# A Nanobody against a HAD-Superfamily Hydrolase: Reading an Interface Edit by Edit

The target was a HAD-superfamily hydrolase (subfamily IA, variant 3) from Oscillospiraceae; the sequence used may be only one domain of it. The binder was a nanobody, a single antibody domain that reaches its target mainly through three loops, CDR1 to CDR3. All structures and all effects on binding were computed, and nothing was measured in the laboratory.

Target sequence: MIKAVAFDMDGVLFDTERISKSTWTQVGKEWNLPGVESLLNRAMGLNYEDTRTLFFKKYGKNFLYDDFRTRCSEIFDGELLKEGLPMKPGVLEILSYLKEAKIPVALSTSTRRVKTIAHLKQAGIEDYFEVVVTGDTVKHSKPNPEIYCNTCRALGTAPQETIAIEDSPNGLQSARRAGMFVVMIPDQVAPNKELEPFYDRVFKSLIDLKEWLCTDAFE

Starting nanobody: QVQLVESGGGSVQAGGSLRLSCAASGSISDFDNLGWFRQAPGKEREGVAALVTSKGKTYYADSVKGRFTVSLDNAKNTVYLQMNSLKPEDTALYYCAARPPGIIIARVNFLADYWGQGTQVTVSA

Backbone model:
């Protein structure tokens, strides 16, 4: 019996993990940073400060992390001006369905508040989300369950009655550890045996997930 | 760290108006949720009106929609509830409530961290 749905943002609603990977690769080349793409894969689902820690571990504590992220943001924003904010397939369809079904919807993202709100407004989907939990509001990033525990508390629903929709290893583990019903929508990482303990279902897209929900998943 | 003090309650005849004020001792301009709850005798506390400042949007309980208006005066650090066309069913203890920046909750029954002591509103038939 499902009472609410919590969406991750990047890689689930928006095709932004692809752009971030391209951006980090470009800046990594400009700055001669070996291994930055591997670092991005490990950073998916981490917030800004925990990602800093990961960078310091790899490149040293004197690494100019804020300057790196500023340069990345410049390139990222340039790409958004050129092609707009790319939405994943099925976002409008599933959000409309959940609204008509009167199922509360939350956003649970490692992205900072200001950028999150800007993306939701740009995409015209902000009003679908009754609850928004951002990465700068938690003490511990995914895979810690904190963000999803906070999300369920704000929704007023039990974790086992709440779907979490995730694309990343850190996000899947976070939702599982919170005790939620976990759905994977692959983006940059494919389902694999290491991830199998951390999700209950996997679908190719939000379109397929919506079709599954229409078969009385809320019963 | 933030203290909320309500005023403006009182007795009024049905169809009348009242304006409640909630003065804050600390800055509330950055808070995500500001609003009003009420509790009638024998009933659970219920959300009445909420302002979600990050969205610039207001939310109201169905029972008060069109009659009550919540607003914020940043210069005075004060939240208001304008109550028009009052009914005996509006009789309750009214609480100012606030939630600091963090989780955005876009509904009238938000999770509040700070509460006032309450101000009584009594509406006579």
């Amino acid at each position: 019996m499902i009472k609410a749905v919590a969406f991750d943002m990047d890689g689930v609603l928006f095709d932004t993990e692809r752009i971030s990977k391209s951006t980090w690769t470009q800046v990594g080349k400009e700055w001669n940073l070996p291994g930055v793409e591997s670092l991005l894969n490990r950073a998916m689902g981490l917030n800004y400060e925990d990602t800093r820690t990961l960078f310091f571990k790899k490149y040293g504590k004197n690494f100019l992390y804020d300057d790196f992220r500023t340069r990345c943001s410049e390139i990222f924003d340039g790409e958004l001006l050129k092609e707009g904010l790319p939405m994943k397939p099925g976002v409008l369809e599933i959000l409309s369905y959940l609204k008509e079904a009167k199922i509360p919807v939350a956003l649970s993202t490692s992205t900072r508040r200001v950028k999150t709100i800007a993306h939701l407004k740009q995409a015209g989907i902000e009003d679908y989300f009754e609850v928004v939990v951002t990465g700068d509001t938690v003490k511990h990033s995914k895979p810690n369950p904190e963000i999803y525990c906070n999300t369920c508390r704000a929704l007023g629903t039990a974790p086992q009655e709440t779907i979490a929709i995730e694309d990343s290893p850190n996000g899947l583990q976070s939702a599982r550890r919170a005790g939620m019903f976990v759905v994977m929508i692959p983006d940059q990482v494919a389902p694999n045996k290491e991830l199998e303990p951390f999700y209950d279902r996997v679908f190719k897209s939000l379109i397929d997930l919506k079709e599954w929900l229409c078969t009385d998943a809320f019963e | 760290q933030v203290q909320l003090v309500e005023s403006g309650g009182g007795s009024v005849q049905a169809g009348g108006s009242l304006r409640l004020s909630c003065a804050a001792s600390g800055s509330i301009s950055d808070f995500d949720n500001l609003g009003w709850f009420r509790q009638a005798p024998g009933k659970e506390r219920e959300g009445v009106a909420a302002l979600v400042t990050s969205k610039g949007k207001t939310y109201y309980a169905d029972s008060v929609k069109g009659r009550f208006t919540v607003s914020l005066d940043n210069a005075k650090n004060t939240v208001y509830l304008q109550m028009n066309s009052l009914k005996p069913e509006d009789t309750a203890l009214y609480y100012c409530a606030a939630r600091p920046p963090g989780i955005i909750i876009a509904r009238v029954n938000f999770l509040a961290d700070y509460w006032g002591q309450g101000t009584q509103v009594t509406v006579s038939a």

Residues are numbered sequentially along each chain, not by an antibody scheme.

In the starting model, CDR3 did most of the work. Binder I104 sat against target R113, I117 and V132 and shared a backbone-to-backbone H-bond with V132. Beside it, I103 touched V133 and N150, I105 touched A154, and A106 paired backbone to backbone with E130. Binder R107 formed a salt bridge with target E130, and L111 rested on R153. The other loops added charge: D32 in CDR1 bridged to target R113, while in CDR2 K55 lay against E126 and K57 bridged to D127. The target surface is therefore mixed, with an apolar patch bordered by acidic residues and one prominent arginine.

Each step below edited the best design so far, called the baseline.

## 1. K57->R and R107->G

This step put K57->R in CDR2 together with R107->G in CDR3. The pair was predicted to be strongly deleterious, so the baseline stayed as it was. Before the edits, K57 held a salt bridge with target D127. R107 bridged to target E130, lay against it, and H-bonded through its side chain to the backbone of A154. The edited complex was not modelled with confidence, so its new contacts cannot be read. R57 keeps the positive charge, whereas G107 has no side chain with which to replace the lost interactions. That makes R107->G the likelier source of harm, but this is an inference, as the edits were not separated.

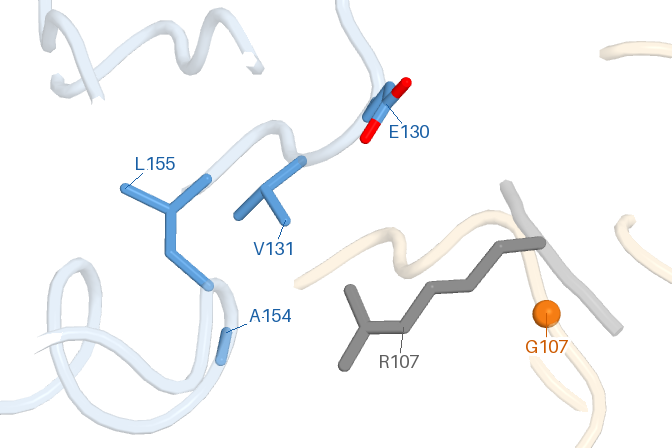
Close-up of R107->G, with the old side chain in gray, the new one in orange and target residues E130, V131, A154 and L155 in blue. In every panel, a dashed line is a polar contact in that particular model; the description keeps to bonds found in a majority of the models.

## 2. A106->S

Here a single CDR3 edit, A106->S, swapped a small apolar side chain for a small polar one. It was predicted to be beneficial, and S106 entered the baseline. A106 had paired with target E130 through a backbone-to-backbone H-bond and lain against the same residue; S106 did both as well. The listed contacts therefore don't explain the gain. Because the edit was made alone, the predicted benefit does belong to it.

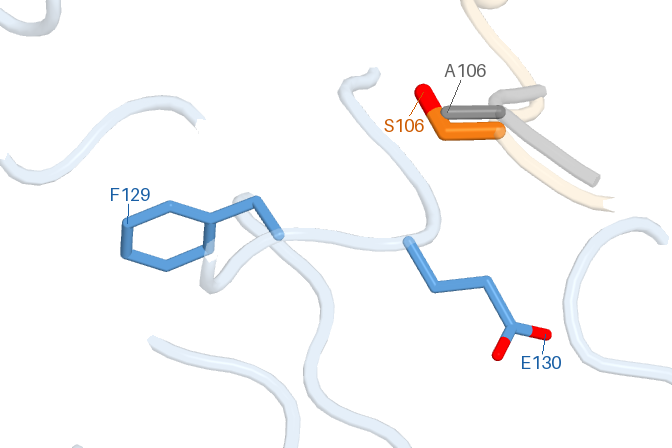
Close-up of A106->S, with target residues F129 and E130.

## 3. K55->R and P101->R

This step combined K55->R in CDR2 with P101->R in CDR3. The calculation favored the pair, and both edits joined the baseline. K55 had lain against target E126, its side chain H-bonded to the backbone of E126 and F129. R55 kept all of this and added a salt bridge with E126, a sensible match of opposite charges. P101 had made no lasting contact, while R101 lay against target R113, where two like charges sit close together. Binder I103 also lost its contact with N150. The new salt bridge may account for the gain, but the step cannot say how much each edit gave or cost.

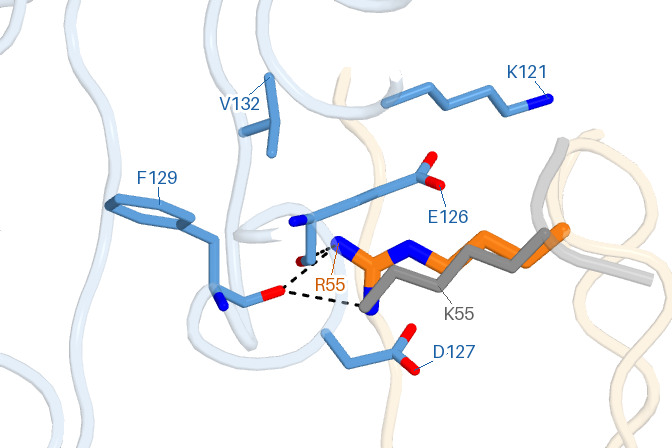
Close-up of K55->R, with target residues K121, E126, D127, F129 and V132.

## 4. R55->S and L111->V

Two side chains were shortened, R55->S in CDR2 and L111->V in CDR3. Together they were expected to reduce affinity, and the baseline was kept. R55 had supplied the salt bridge with target E126 and the H-bonds to the backbone of E126 and F129; S55 only grazed E126. L111 had rested on target R153, whereas V111 made just slight contact with R153 and A154. Binder R107 gained an H-bond to the backbone of L155, which evidently did not make up the difference. Serine is short and uncharged, so the loss at position 55 is a plausible cause, though the smaller V111 may have contributed.

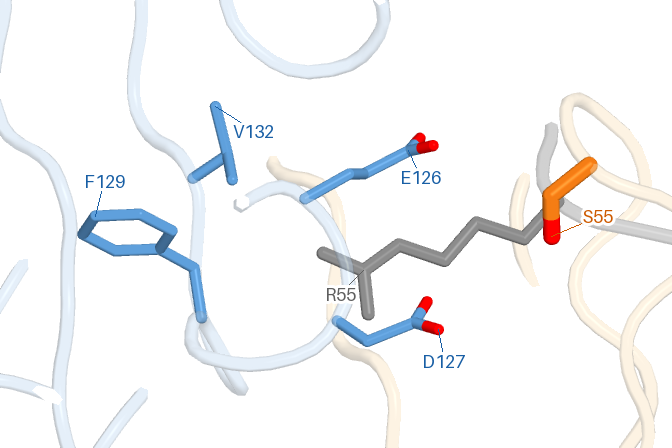
Close-up of R55->S, with target residues E126, D127, F129 and V132.

## 5. I104->K

A lone edit, I104->K, placed a positive charge in the middle of CDR3. It was predicted to be severely harmful, and I104 stayed. That isoleucine had sat against target R113, I117 and V132, with a backbone-to-backbone H-bond to V132. No trustworthy placement came out for the K104 version. A likely reason is that lysine brings charge into a largely apolar spot that also lies beside the positive R113. With no second edit involved, the large predicted loss can be assigned to this position.

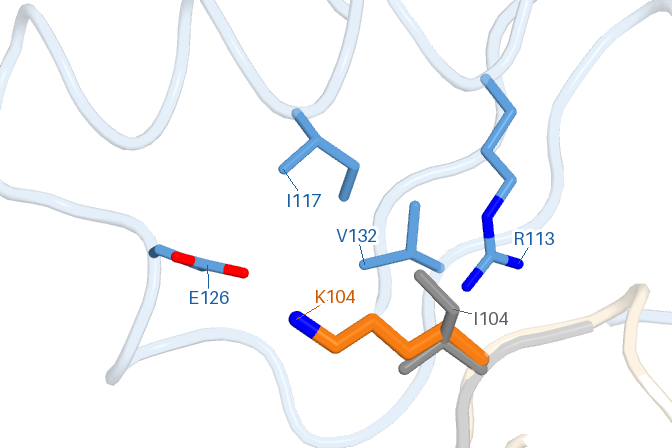
Close-up of I104->K, with target residues R113, I117, E126 and V132.

## 6. D32->N and S54->R

This step joined D32->N in CDR1 to S54->R in CDR2. The calculation strongly disfavored the pair, and neither edit was kept. D32 had formed a salt bridge with target R113, while S54 had only brushed R113 and K121. The model of the edited complex was too uncertain to show what replaced them. Both edits plausibly hurt through charge: N32 is neutral and cannot form the salt bridge, and R54 would bring a positive charge toward two positive target residues. Their shares remain unknown.

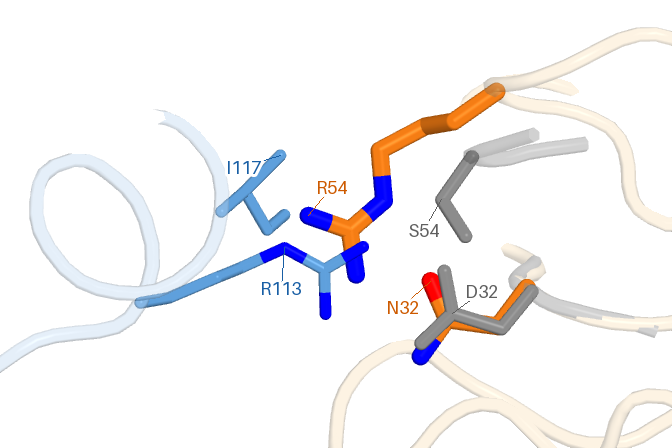
Close-up of D32->N and S54->R laid onto the earlier design's pose, with target residues R113 and I117.

## 7. G102->S and I103->V

Two neighbors in CDR3 changed, G102->S and I103->V. The pair was predicted to be deleterious, and the baseline held. Yet the same contacts were listed before and after: residue 102 H-bonded through its backbone to target R113, and residue 103 lay against V133. Valine is slightly smaller than isoleucine and may cover less of the apolar surface, but that is only an inference. The contacts themselves don't settle the matter.

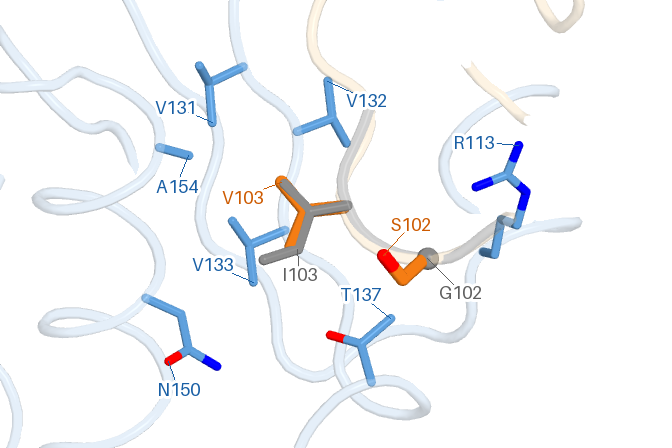
Close-up of G102->S and I103->V, with target residues R113, V131, V132, V133, T137, N150 and A154.

## 8. D32->L and R107->G

Here D32->L in CDR1 was paired with R107->G in CDR3. This was predicted to be highly deleterious, and the baseline was unchanged. D32 had bridged to target R113; R107 had bridged to E130 and H-bonded to the backbone of A154. The new complex could not be placed reliably. Neither leucine nor glycine carries a charge, so neither could restore the salt bridge it replaced, which fits the size of the predicted loss without dividing it.

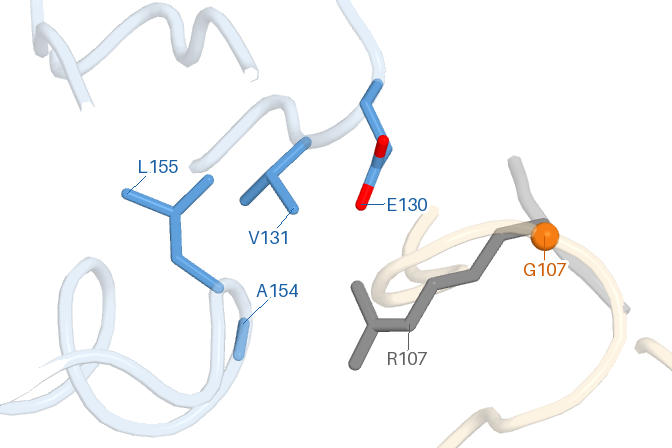
Close-up of R107->G laid onto the earlier design's pose, with target residues E130, V131, A154 and L155.

## 9. P100->R

One CDR3 edit, P100->R, was tried alone. It was predicted to be neutral, and P100 stayed in the baseline. Neither the proline nor the arginine made a lasting contact with the target. With no interaction lost or gained, little change is what one would expect.

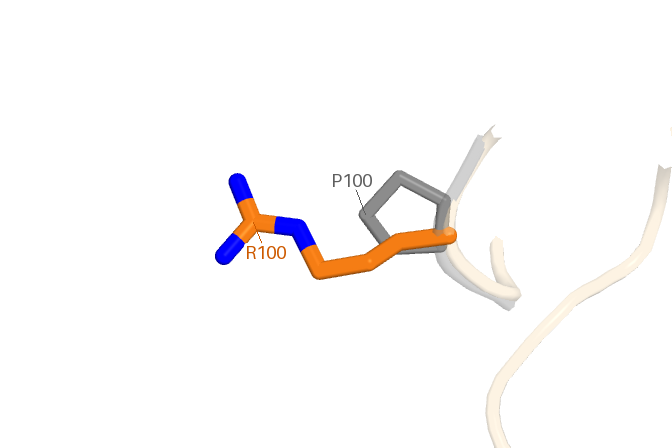
Close-up of P100->R, with no target residue close enough to be drawn.

## 10. D32->Y and R55->M

This step changed D32->Y in CDR1 and R55->M in CDR2. A large loss of affinity was expected, so both original residues stayed. D32 had bridged to target R113, and R55 had bridged to E126 while H-bonding to the backbone of E126 and F129. The edited pose was not dependable enough to interpret. Tyrosine and methionine are both uncharged, so two salt bridges were probably given up at once; which mattered more is unresolved.

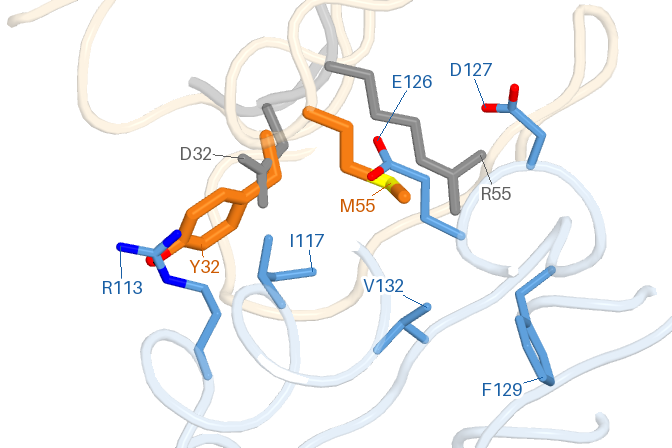
Close-up of D32->Y and R55->M, with target residues R113, I117, E126, D127, F129 and V132.

## 11. D32->E and G56->D

Here D32->E in CDR1 came with G56->D in CDR2. The pair was expected to enhance affinity, and both edits entered the baseline. E32 kept the salt bridge with target R113, as its negative charge allows. Position 56 made no lasting contact either as glycine or as aspartate. The contacts therefore show why the step could be tolerated, but not why it was favored, and the credit can't be divided.

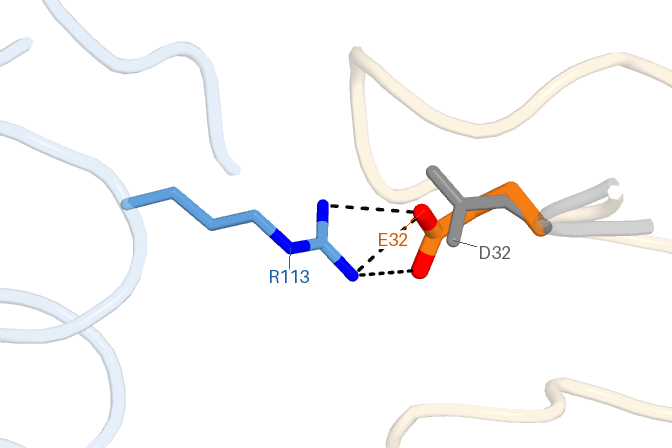
Close-up of D32->E, with target residue R113.

## 12. R55->K and I104->M

This step put R55->K in CDR2 alongside I104->M in CDR3. The combination was predicted to be harmful, and the baseline was retained. K55 still lay against target E126 but lost the salt bridge and the H-bonds to the backbone of E126 and F129. M104 kept every listed contact of I104, with R113, I117 and V132, and I103 regained contact with N150. The losses at position 55 are the clearest explanation, although a subtler cost from methionine can't be excluded.

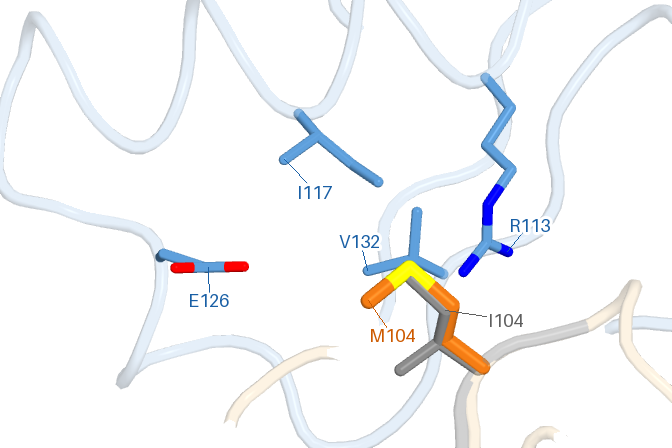
Close-up of I104->M, with target residues R113, I117, E126 and V132.

## 13. R55->K and R107->V

R55->K was tried again, now with R107->V in CDR3. The calculation disfavored this pair by a wide margin, and the baseline stood. K55 again kept only its contact with target E126. V107 still touched E130 but lost the salt bridge and the H-bond to the backbone of A154. Valine has no charge to offer E130, a likely contributor to the large predicted loss.

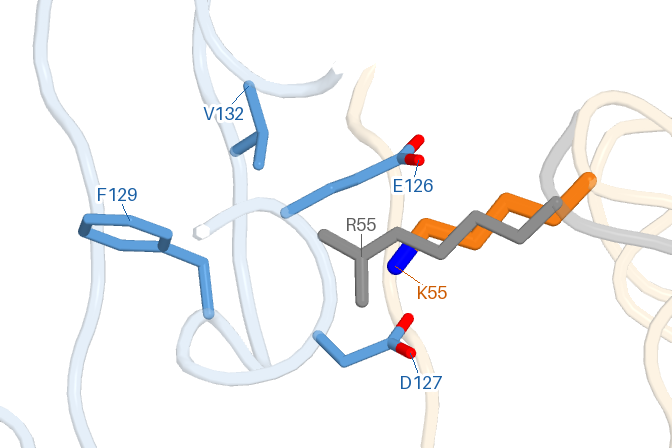
Close-up of R55->K, with target residues E126, D127, F129 and V132.

## 14. I103->L and R107->N

Two CDR3 edits, I103->L and R107->N, were made together. They were predicted to be deleterious, and neither was carried forward. L103 lay against target V133 just as I103 had. N107 still touched E130 and H-bonded to it, but the salt bridge and the H-bond to the backbone of A154 were gone. Asparagine is polar but neutral, so it probably replaced R107 only in part.

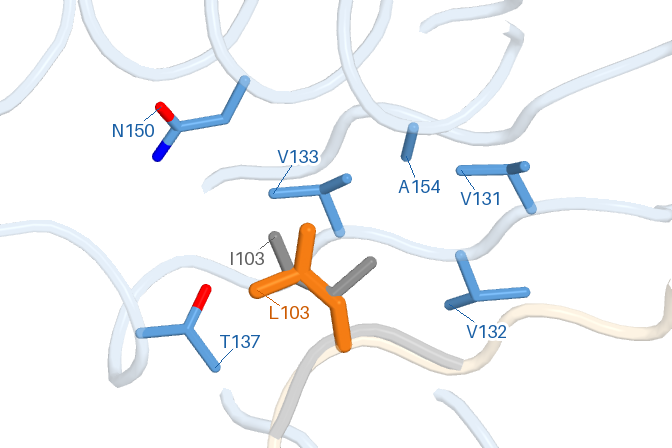
Close-up of I103->L, with target residues V131, V132, V133, T137, N150 and A154.

## 15. I103->V and I105->V

Both edits, I103->V and I105->V, trimmed apolar CDR3 side chains. The pair was expected to reduce affinity, and the baseline was kept. V103 held its contact with target V133, but V105 only skimmed E130 and A154, where I105 had sat firmly on A154. L111 also lost R153, while R107 gained contact with L155 and an H-bond to its backbone. The smaller valines probably filled the apolar surface less well, though the two effects were not separated.

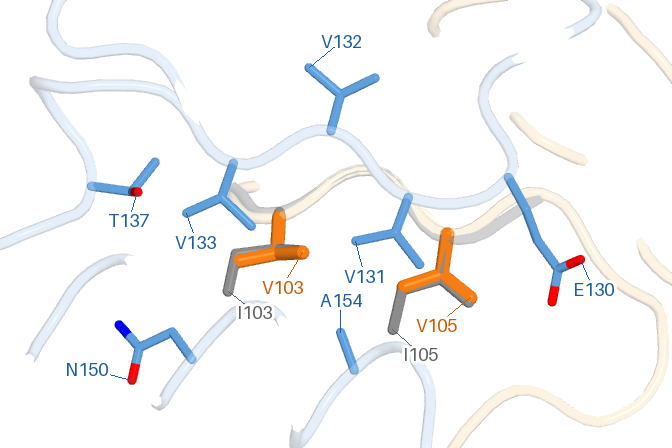
Close-up of I103->V and I105->V, with target residues E130, V131, V132, V133, T137, N150 and A154.

## The final design

The overall best was the baseline set in step 11, carrying D32->E, K55->R, G56->D, P101->R and A106->S. It was predicted to be a large improvement on the start, with a confidently modelled interface.

Final nanobody: QVQLVESGGGSVQAGGSLRLSCAASGSISDFENLGWFRQAPGKEREGVAALVTSRDKTYYADSVKGRFTVSLDNAKNTVYLQMNSLKPEDTALYYCAARPRGIIISRVNFLADYWGQGTQVTVSA

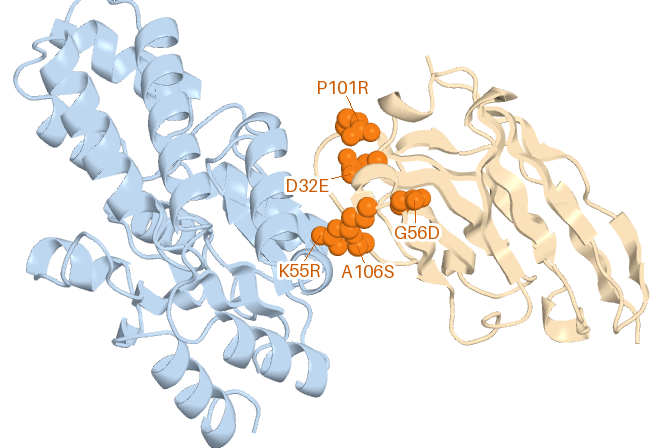
The whole final complex, with the target in pale blue, the binder in pale orange and the side chains that differ from the start as orange spheres.

## What this target wants from a binder

The predictions favor an apolar CDR3 center with matched charges around it. At position 104 they favor isoleucine against target R113, I117 and V132; lysine there was strongly disfavored on its own, while methionine kept the contacts but was tested only beside a weakening change at 55. Isoleucine is also the safer choice at 103 and 105, though every alternative there came with another edit.

Around that center, position 32 should be acidic to meet target R113: D and E both formed the salt bridge, and every step with N, L or Y fared badly. Position 55 favors arginine, which faces E126 and reaches the backbone of E126 and F129. Position 107 also favors arginine, for E130 and the backbone of A154; G, V and N all appeared in losing pairs. K57, bridging to D127, is worth keeping, as its one replacement was never tested alone.

Serine at 106 is the clearest single gain, even though its contacts don't explain it. The benefits of R101 and D56 remain unproven, since each arrived with a partner. Above all, the predictions advise against putting charge into the apolar center or removing it from the salt bridges at the rim.